The target is a PaaI family thioesterase from Betaproteobacteria. Its site spans a largely nonpolar helix face, the neighbouring strands and several loops, including the N-terminal segment.

Target sequence: MQPLGVRLLRAERGLVELAMPYSSAVTQQQGGFHGGAMGALADIAGGYAGLTVLPEDSEVVTVEYKINFLASFQGGELRATGRVTKGGKRIIVTTAEVVHIDDSDKVSACAVMQQTLVPVPKTY

The binder is a nanobody, initially without a reliable predicted pose: QLQLVESGGGLVQAGGSLRLSCTASGSMGFAGWFRQGPGKEREFVAYISYNGSITYYADSVKGRFTISRDNAKNTLYLQMNSLKSEDTAVYYCAAWSRSSDYKVVWGKGTRVTVSS

Modelled complex:
């Protein structure tokens, strides 16, 4: 069962795309998508994008990030796209964009995030 | 495959505290807590990133609940203070990890009942 309905749409080197449909599990009292859920979706998309450019035995740690919450909407679904902006041996910079797609396929910006990640060896 | 087991639920009076634990069979990656109250759909409670540097909370629990993790023990925690009757629910641990092919994994839940 996929609680929340979060689905992986794409995963390729340097790019991860996720979708999350509207539901009461991710909404605020006023009916829009909860800011915490949008933030989590952005963090997961950006973090996994960073992992796609690393060996399977690697993990990442976030050393800094900034997120801007732009808007929230009812219905439809959220789509988060995480991208590696710069990948190096010591530092990976990613972005994540969260958009809302309504029932008429209208796209509206919801959040943007930038993360600085540091690769670390997986310890067990 | 990754397995999650919640514990720490129980009966508590309003205003009291409980600490929930979620022990994983391996690395959890991104993780969070959700809950399902009587007659309600499952709802978001709290989220924590890989290294704990990013946390998010539902508005209804902000300031009262604290999510944390101990990666050396593959354990996720939810400290619940100032409990209210509306916090009565089954609480579920959730994780996104590479070992689960990026699919979310759920625990079986632990029941919390807050009496007035």
């Amino acid at each position: 069962m996929q609680p929340l309905g979060v689905r992986l749409l794409r995963a390729e080197r340097g790019l991860v795309e996720l979708a999350m449909p509207y539901s009461s599990a991710v909404t605020q009292q006023q009916g829009g998508f909860h800011g915490g859920a949008m933030g989590a979706l952005a963090d997961i998309a950006g973090g996994y994008a960073g992992l796609t450019v690393l060996p399977e035995d690697s993990e990442v740690v976030t050393v800094e990030y900034k997120i801007n919450f732009l808007a929230s909407f009812q219905g439809g679904e959220l789509r988060a796209t995480g991208r590696v902006t710069k990948g190096g041996k010591r530092i990976i910079v990613t972005t994540a964009e969260v958009v809302h797609i309504d029932d008429s396929d209208k796209v509206s910006a919801c959040a943007v995030m930038q993360q600085t990640l540091v690769p670390v060896p997986k310890t067990y | 495959q990754l397995q999650l087991v919640e514990s720490g639920g129980g009966l508590v009076q309003a205003g009291g505290s409980l600490r929930l634990s979620c022990t994983a069979s391996g690395s959890m990656g991104f993780a969070g807590w959700f809950r399902q109250g009587p007659g309600k759909e499952r709802e978001f409670v709290a989220y924590i990133s890989y290294n704990g540097s990013i946390t998010y909370y539902a508005d209804s629990v902000k300031g009262r609940f604290t999510i944390s993790r101990d990666n050396a023990k593959n354990t996720l925690y939810l400290q619940m203070n100032s409990l209210k009757s509306e916090d009565t629910a089954v609480y579920y641990c959730a994780a996104w990890s590479r070992s689960s092919d990026y699919k979310v994994v759920w625990g079986k839940g632990t029941r919390v009942t807050v009496s007035s």

Numbering is sequential along each chain, not by an antibody scheme. All structures and outcomes here are computed, with nothing measured in a lab. Replacements are always in the binder, and each mutant is built on and compared with the running best.

The model suggests that Trp96 to Phe, Tyr102 to Phe and Val104 to Pro together raise affinity. A defined pose appears, with Phe96 against target Leu4 and Ile44 and making a backbone hydrogen bond to Tyr48. Phe102 sits among target Leu8, Leu18 and Tyr48, while Pro104 grazes Leu4 and Val6. Plain phenyl rings plausibly suit this greasy patch, though no replacement can be credited alone. All three carry forward.

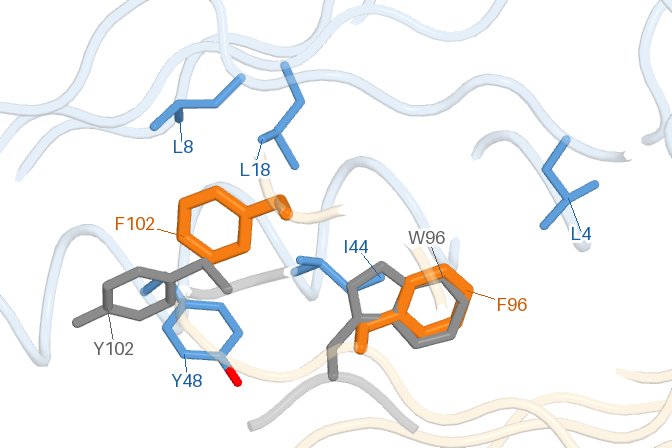
Tyr102 to Phe and Trp96 to Phe, old side chains gray and new orange, with target Leu4, Leu8, Leu18, Ile44 and Tyr48 in blue. These views use one predicted model apiece and draw its polar contacts as dashes; only those that persist from model to model count as bonds in the text.

Asn51 to Leu with Ile54 to Thr is likely a large setback. In the running best, Asn51 rests on target Val61, and Ile54 on target Asp43, Thr62 and Tyr65. The mutant reverses the polarity of both positions and can no longer be placed reliably.

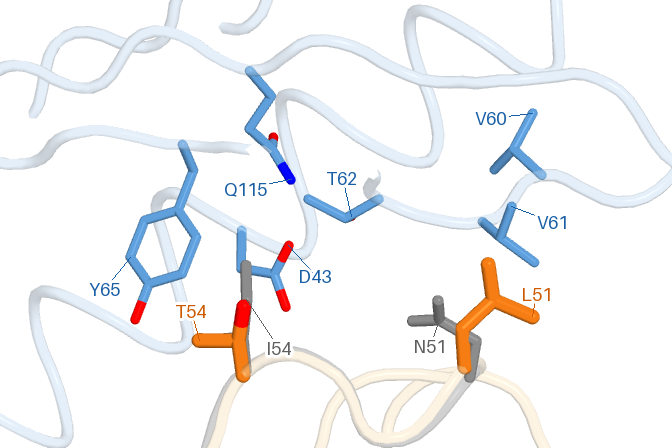
Ile54 to Thr and Asn51 to Leu, near target Asp43, Val61, Thr62 and Tyr65.

For Tyr50 to Arg, Phe96 to Glu and Asp101 to Gly, the prediction is much weaker binding. Tyr50 normally meets target Glu59 and hydrogen-bonds to Tyr124, whereas Asp101 only brushes target Leu8. Putting a charge where Phe96 covers target Leu4 and Ile44 is one possible reason the pose is lost.

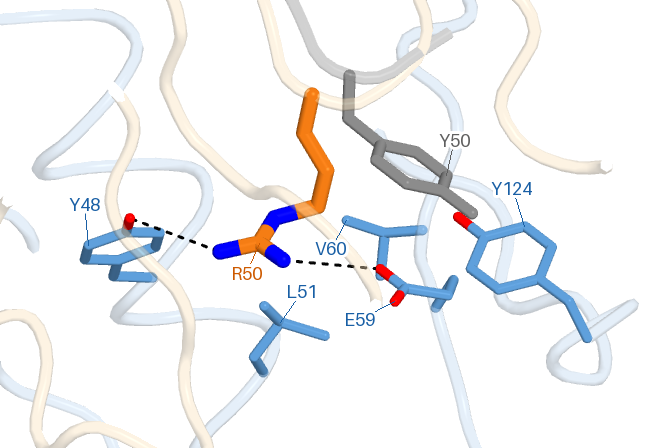
Tyr50 to Arg, near target Leu51, Glu59 and Tyr124.

In the computational screen, Asp101 to Asn with Phe102 to His is predicted to weaken binding sharply. No dependable pose remains. Since Asp101 makes so little contact, the likelier cause is polar histidine replacing a phenyl ring beside target Leu8 and Leu18, though the two are not separated.

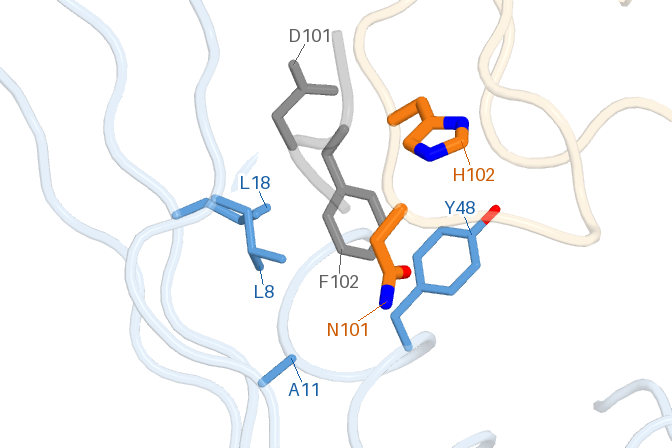
Phe102 to His and Asp101 to Asn, near target Leu8, Leu18 and Tyr48.

Under Phe30 to Arg and Tyr50 to Arg, the interface is expected to become much weaker. Phe30 lies on target Ile44 and Tyr48 in the helix. Trading two contacting rings for flexible, charged chains probably suits this surface poorly, and the binder's placement becomes uncertain.

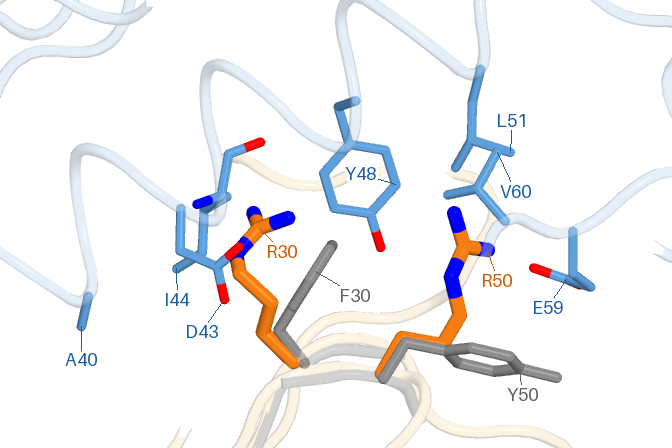
Phe30 to Arg and Tyr50 to Arg, near target Ile44, Tyr48 and Glu59.

Ile54 to Arg with Asp101 to Gly is predicted to be unfavorable. Arginine might seem a partner for target Asp43, but no trustworthy pose emerges. Compact isoleucine may fit better beside target Thr62 and Tyr65, or glycine may loosen its own loop.

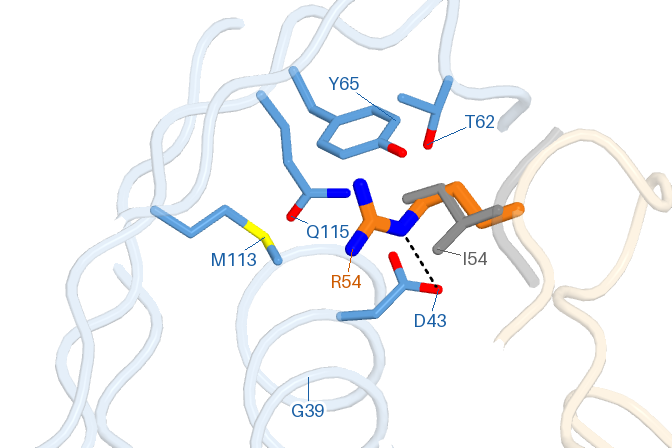
Ile54 to Arg, near target Asp43, Thr62 and Tyr65.

The model suggests that Asn51 to Leu alone leaves affinity far lower. This one replacement beside target Val61 is enough to lose the pose. Leucine is similar in size, so asparagine's polar amide or flatter shape probably matters at this strand.

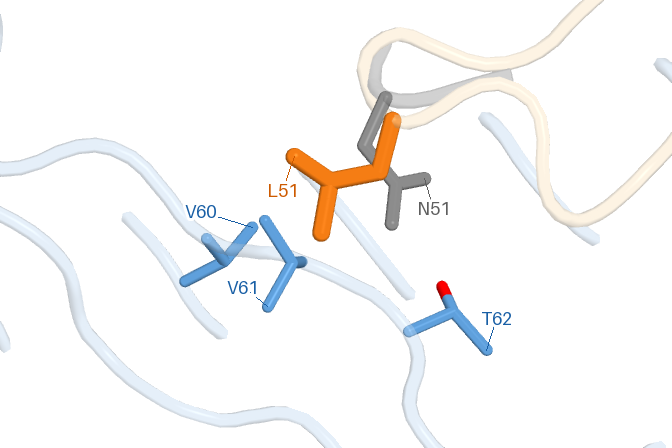
Asn51 to Leu, near target Val60, Val61 and Thr62.

Gly29 to Met with Tyr47 to Phe is likely a wash. Met29 gains packing on target Tyr48, while Phe47, lacking the hydroxyl, loses the hydrogen bond to target Asp43 and only skims Ala40. The pose shifts, and binder Phe44 loses its backbone bond to target Ala25. Gains and losses may cancel, and neither replacement is kept.

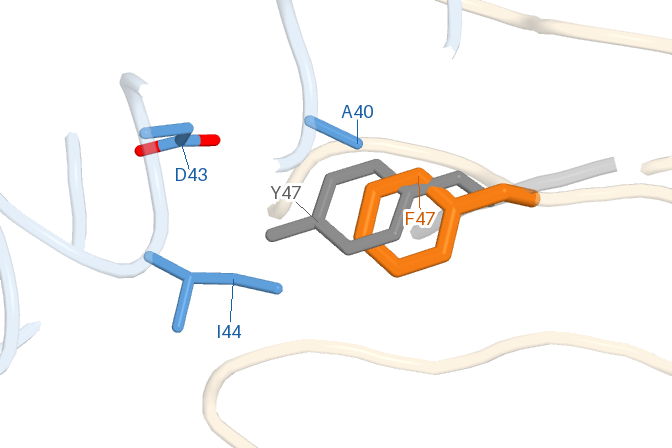
Tyr47 to Phe, near target Ala40, Asp43 and Ile44.

For Gly29 to Leu with Asn51 to Leu, computed binding is greatly weakened. There is no settled pose to inspect. Because replacing Asn51 with leucine does this unaided, the mutant says little about Leu29.

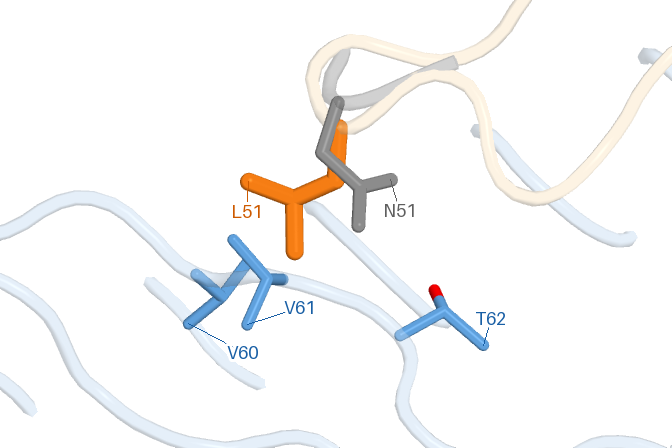
Asn51 to Leu, beside target Val60, Val61 and Thr62.

The screen predicts that Ser53 to Asp with Arg98 to Gly weakens binding severely. Ser53 hydrogen-bonds to the backbone of target Thr62, and Arg98 leans on target Tyr48. Aspartate cannot donate a hydrogen bond as serine can, and glycine has no side chain to pack, so either could explain the loss of the pose.

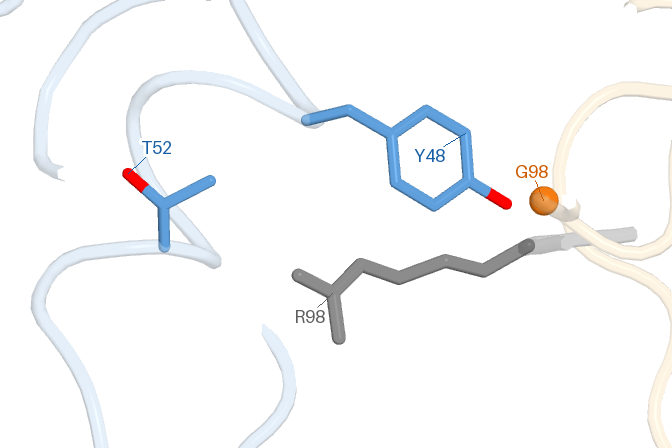
Arg98 to Gly, near target Tyr48 and Thr52.

With Phe30 to Leu, Ser53 to Thr and Phe96 to Met, the modelled interface becomes far weaker. The replacements look conservative, yet the pose does not survive. Both phenylalanines touch target Ile44, so ring shape may matter there beyond greasiness. Threonine's extra methyl could also disturb the bond to target Thr62.

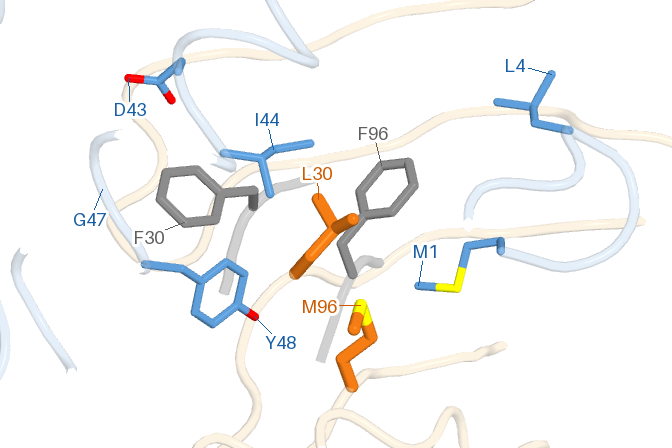
Phe30 to Leu and Phe96 to Met, near target Leu4, Ile44 and Tyr48.

Lys103 to Gln has essentially no predicted effect. Lysine grazes target Val6, and glutamine lightly touches Val6, Arg7 and Leu8, while binder Phe102 slips off target Leu18. The charge at this peripheral position seems unimportant, and Lys103 stays.

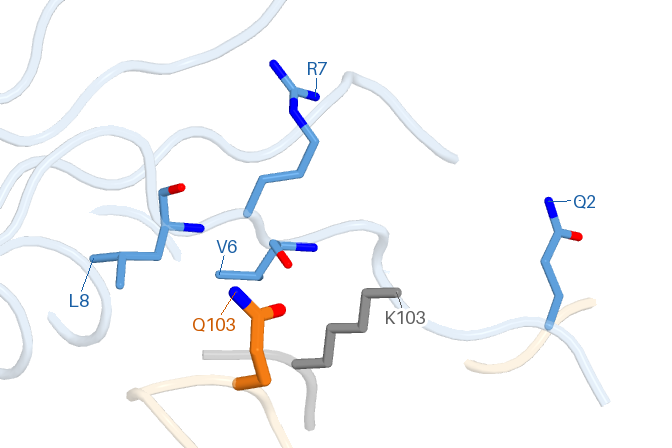
Lys103 to Gln, near target Val6, Arg7 and Leu8.

The model suggests that Gly29 to Leu with Tyr50 to Trp leaves affinity higher. Leu29 presses on target Tyr48, which glycine hardly reaches. Trp50 gives up target Tyr124, keeps Glu59 and adds Leu51 and Val60. Binder Asn51 gains a hydrogen bond to the backbone of target Thr62, and binder Phe30 and Phe96 extend their helix contacts, although Arg98 and Phe102 lose some packing. Better coverage of nonpolar surface may explain the gain, and both replacements join the running best.

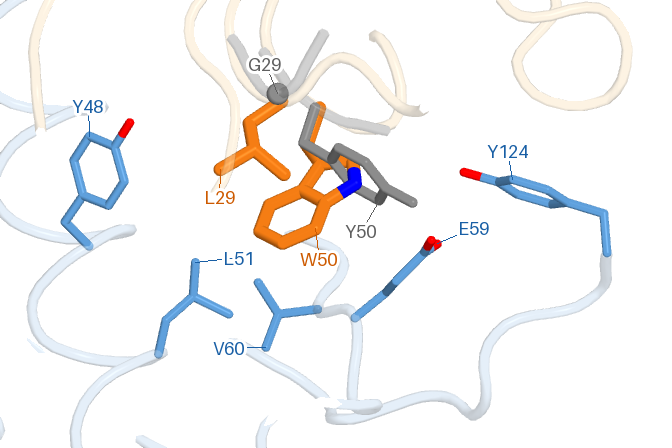
Tyr50 to Trp and Gly29 to Leu, near target Tyr48, Leu51, Glu59 and Val60.

Asn51 to Leu, Ile54 to Thr and Phe96 to Tyr are likely a major setback. The binder has no clear placement. Leucine cannot supply a side-chain hydrogen bond to target Thr62, and its earlier cost alone makes the other two replacements hard to judge.

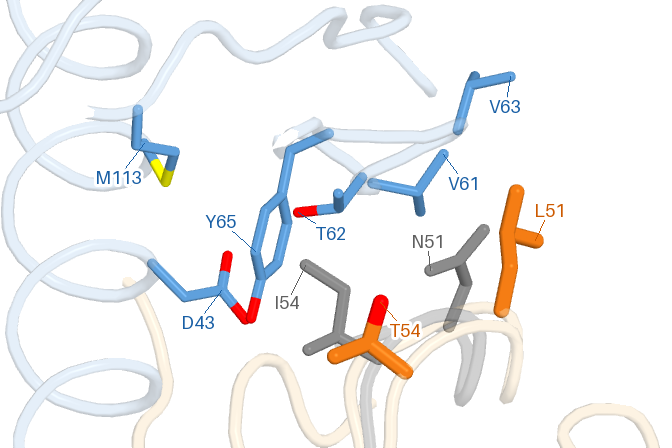
Asn51 to Leu and Ile54 to Thr, near target Val61, Thr62 and Tyr65.

For Ser27 to Phe with Phe102 to Met, the prediction is weaker binding. Phe27 turns glancing contacts with target Glu59 and Tyr124 into packing. Met102 keeps target Leu8, Val16 and Tyr48, exchanging Ala11 for Leu18. These contacts do not explain the decline.

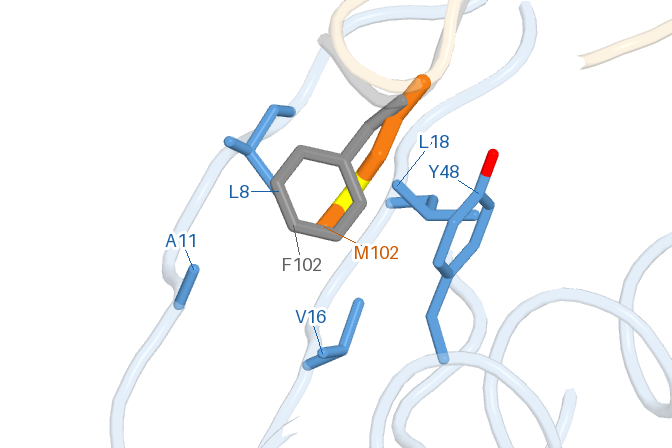
Phe102 to Met, near target Leu8, Ala11, Val16, Leu18 and Tyr48.

In the screen, Asn51 to Ser with Pro104 to Val is predicted to weaken binding greatly. The pose becomes unreliable. Serine may be too short to reach target Thr62. Pro104 scarcely meets target Gln2 and Val6, so any contribution from it may lie in shaping its loop.

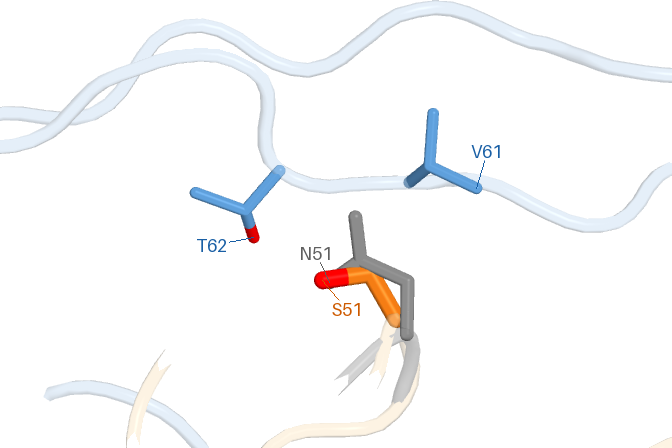
Asn51 to Ser, near target Val61 and Thr62.

Under Ser100 to Thr and Pro104 to Val, the interface is expected to become much weaker. Ser100 only brushes target Tyr48 and Pro104 is similarly marginal, so contacts do not account for the lost pose. A role for proline's rigidity would fit both valine mutants, though neither isolates it.

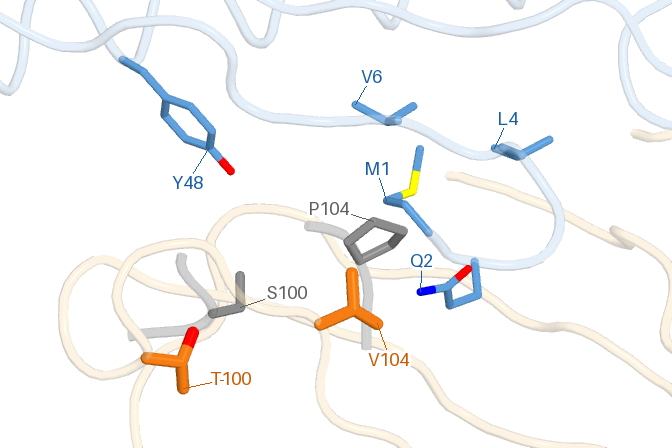
Pro104 to Val and Ser100 to Thr, near target Gln2, Val6 and Tyr48.

Ser49 to Asn is predicted to be strongly favorable. Serine grazes target Asp43, and asparagine adds only a light touch on Thr62. Elsewhere, binder Leu29, Arg42 and Trp50 gain packing on target Leu51, Met1 and Val61 respectively, while binder Phe30 leaves Asp43. The benefit may therefore be indirect, through better seating of other residues. Asn49 is kept.

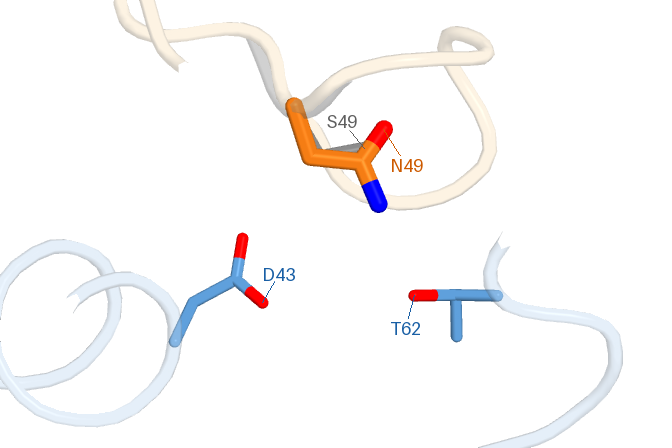
Ser49 to Asn, near target Asp43 and Thr62.

This mutant is the overall best, with a confidently modelled interface and far better predicted binding than the start. It carries Leu29, Asn49, Trp50, Phe96, Phe102 and Pro104.

Final sequence: QLQLVESGGGLVQAGGSLRLSCTASGSMLFAGWFRQGPGKEREFVAYINWNGSITYYADSVKGRFTISRDNAKNTLYLQMNSLKSEDTAVYYCAAFSRSSDFKPVWGKGTRVTVSS

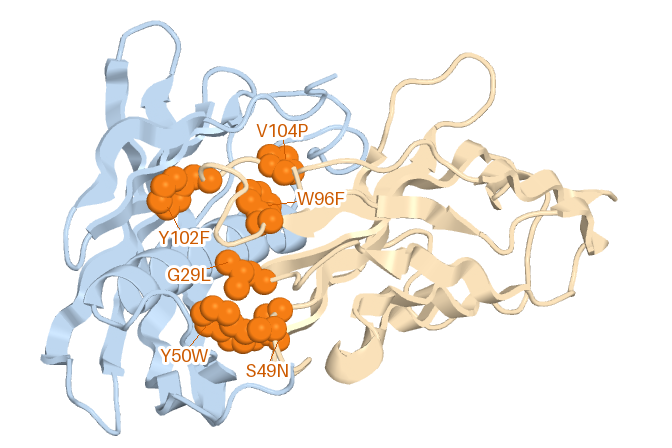
The whole final complex, with the target pale blue, the binder pale orange and side chains that differ from the start as orange spheres.

The predictions favor a nonpolar, largely aromatic cover for the target's helix, with binder Leu29, Phe30 and Phe96 around target Ile44, Tyr48 and Leu51. Binder Phe102 fills the patch at target Leu8, Ala11 and Val16, and Trp50 bridges from the helix to target Val60 and Val61. Along that strand they favor precise polar contacts: binder Trp50, Asn51 and Ser53 all hydrogen-bond to target Thr62, with Asn49 nearby and Ile54 against target Tyr65. Binder Tyr47 bonds to target Asp43, Arg98 to the backbone of target Pro55, Glu56 and Ser58, and the backbones of binder Arg42 and Phe44 to target Ala25.

The clearest thing to avoid is leucine at binder position 51. On evidence from combined replacements only, the predictions also disfavor charges at 30, 50, 53, 54 and 96, histidine or methionine at 102, and valine in place of Pro104.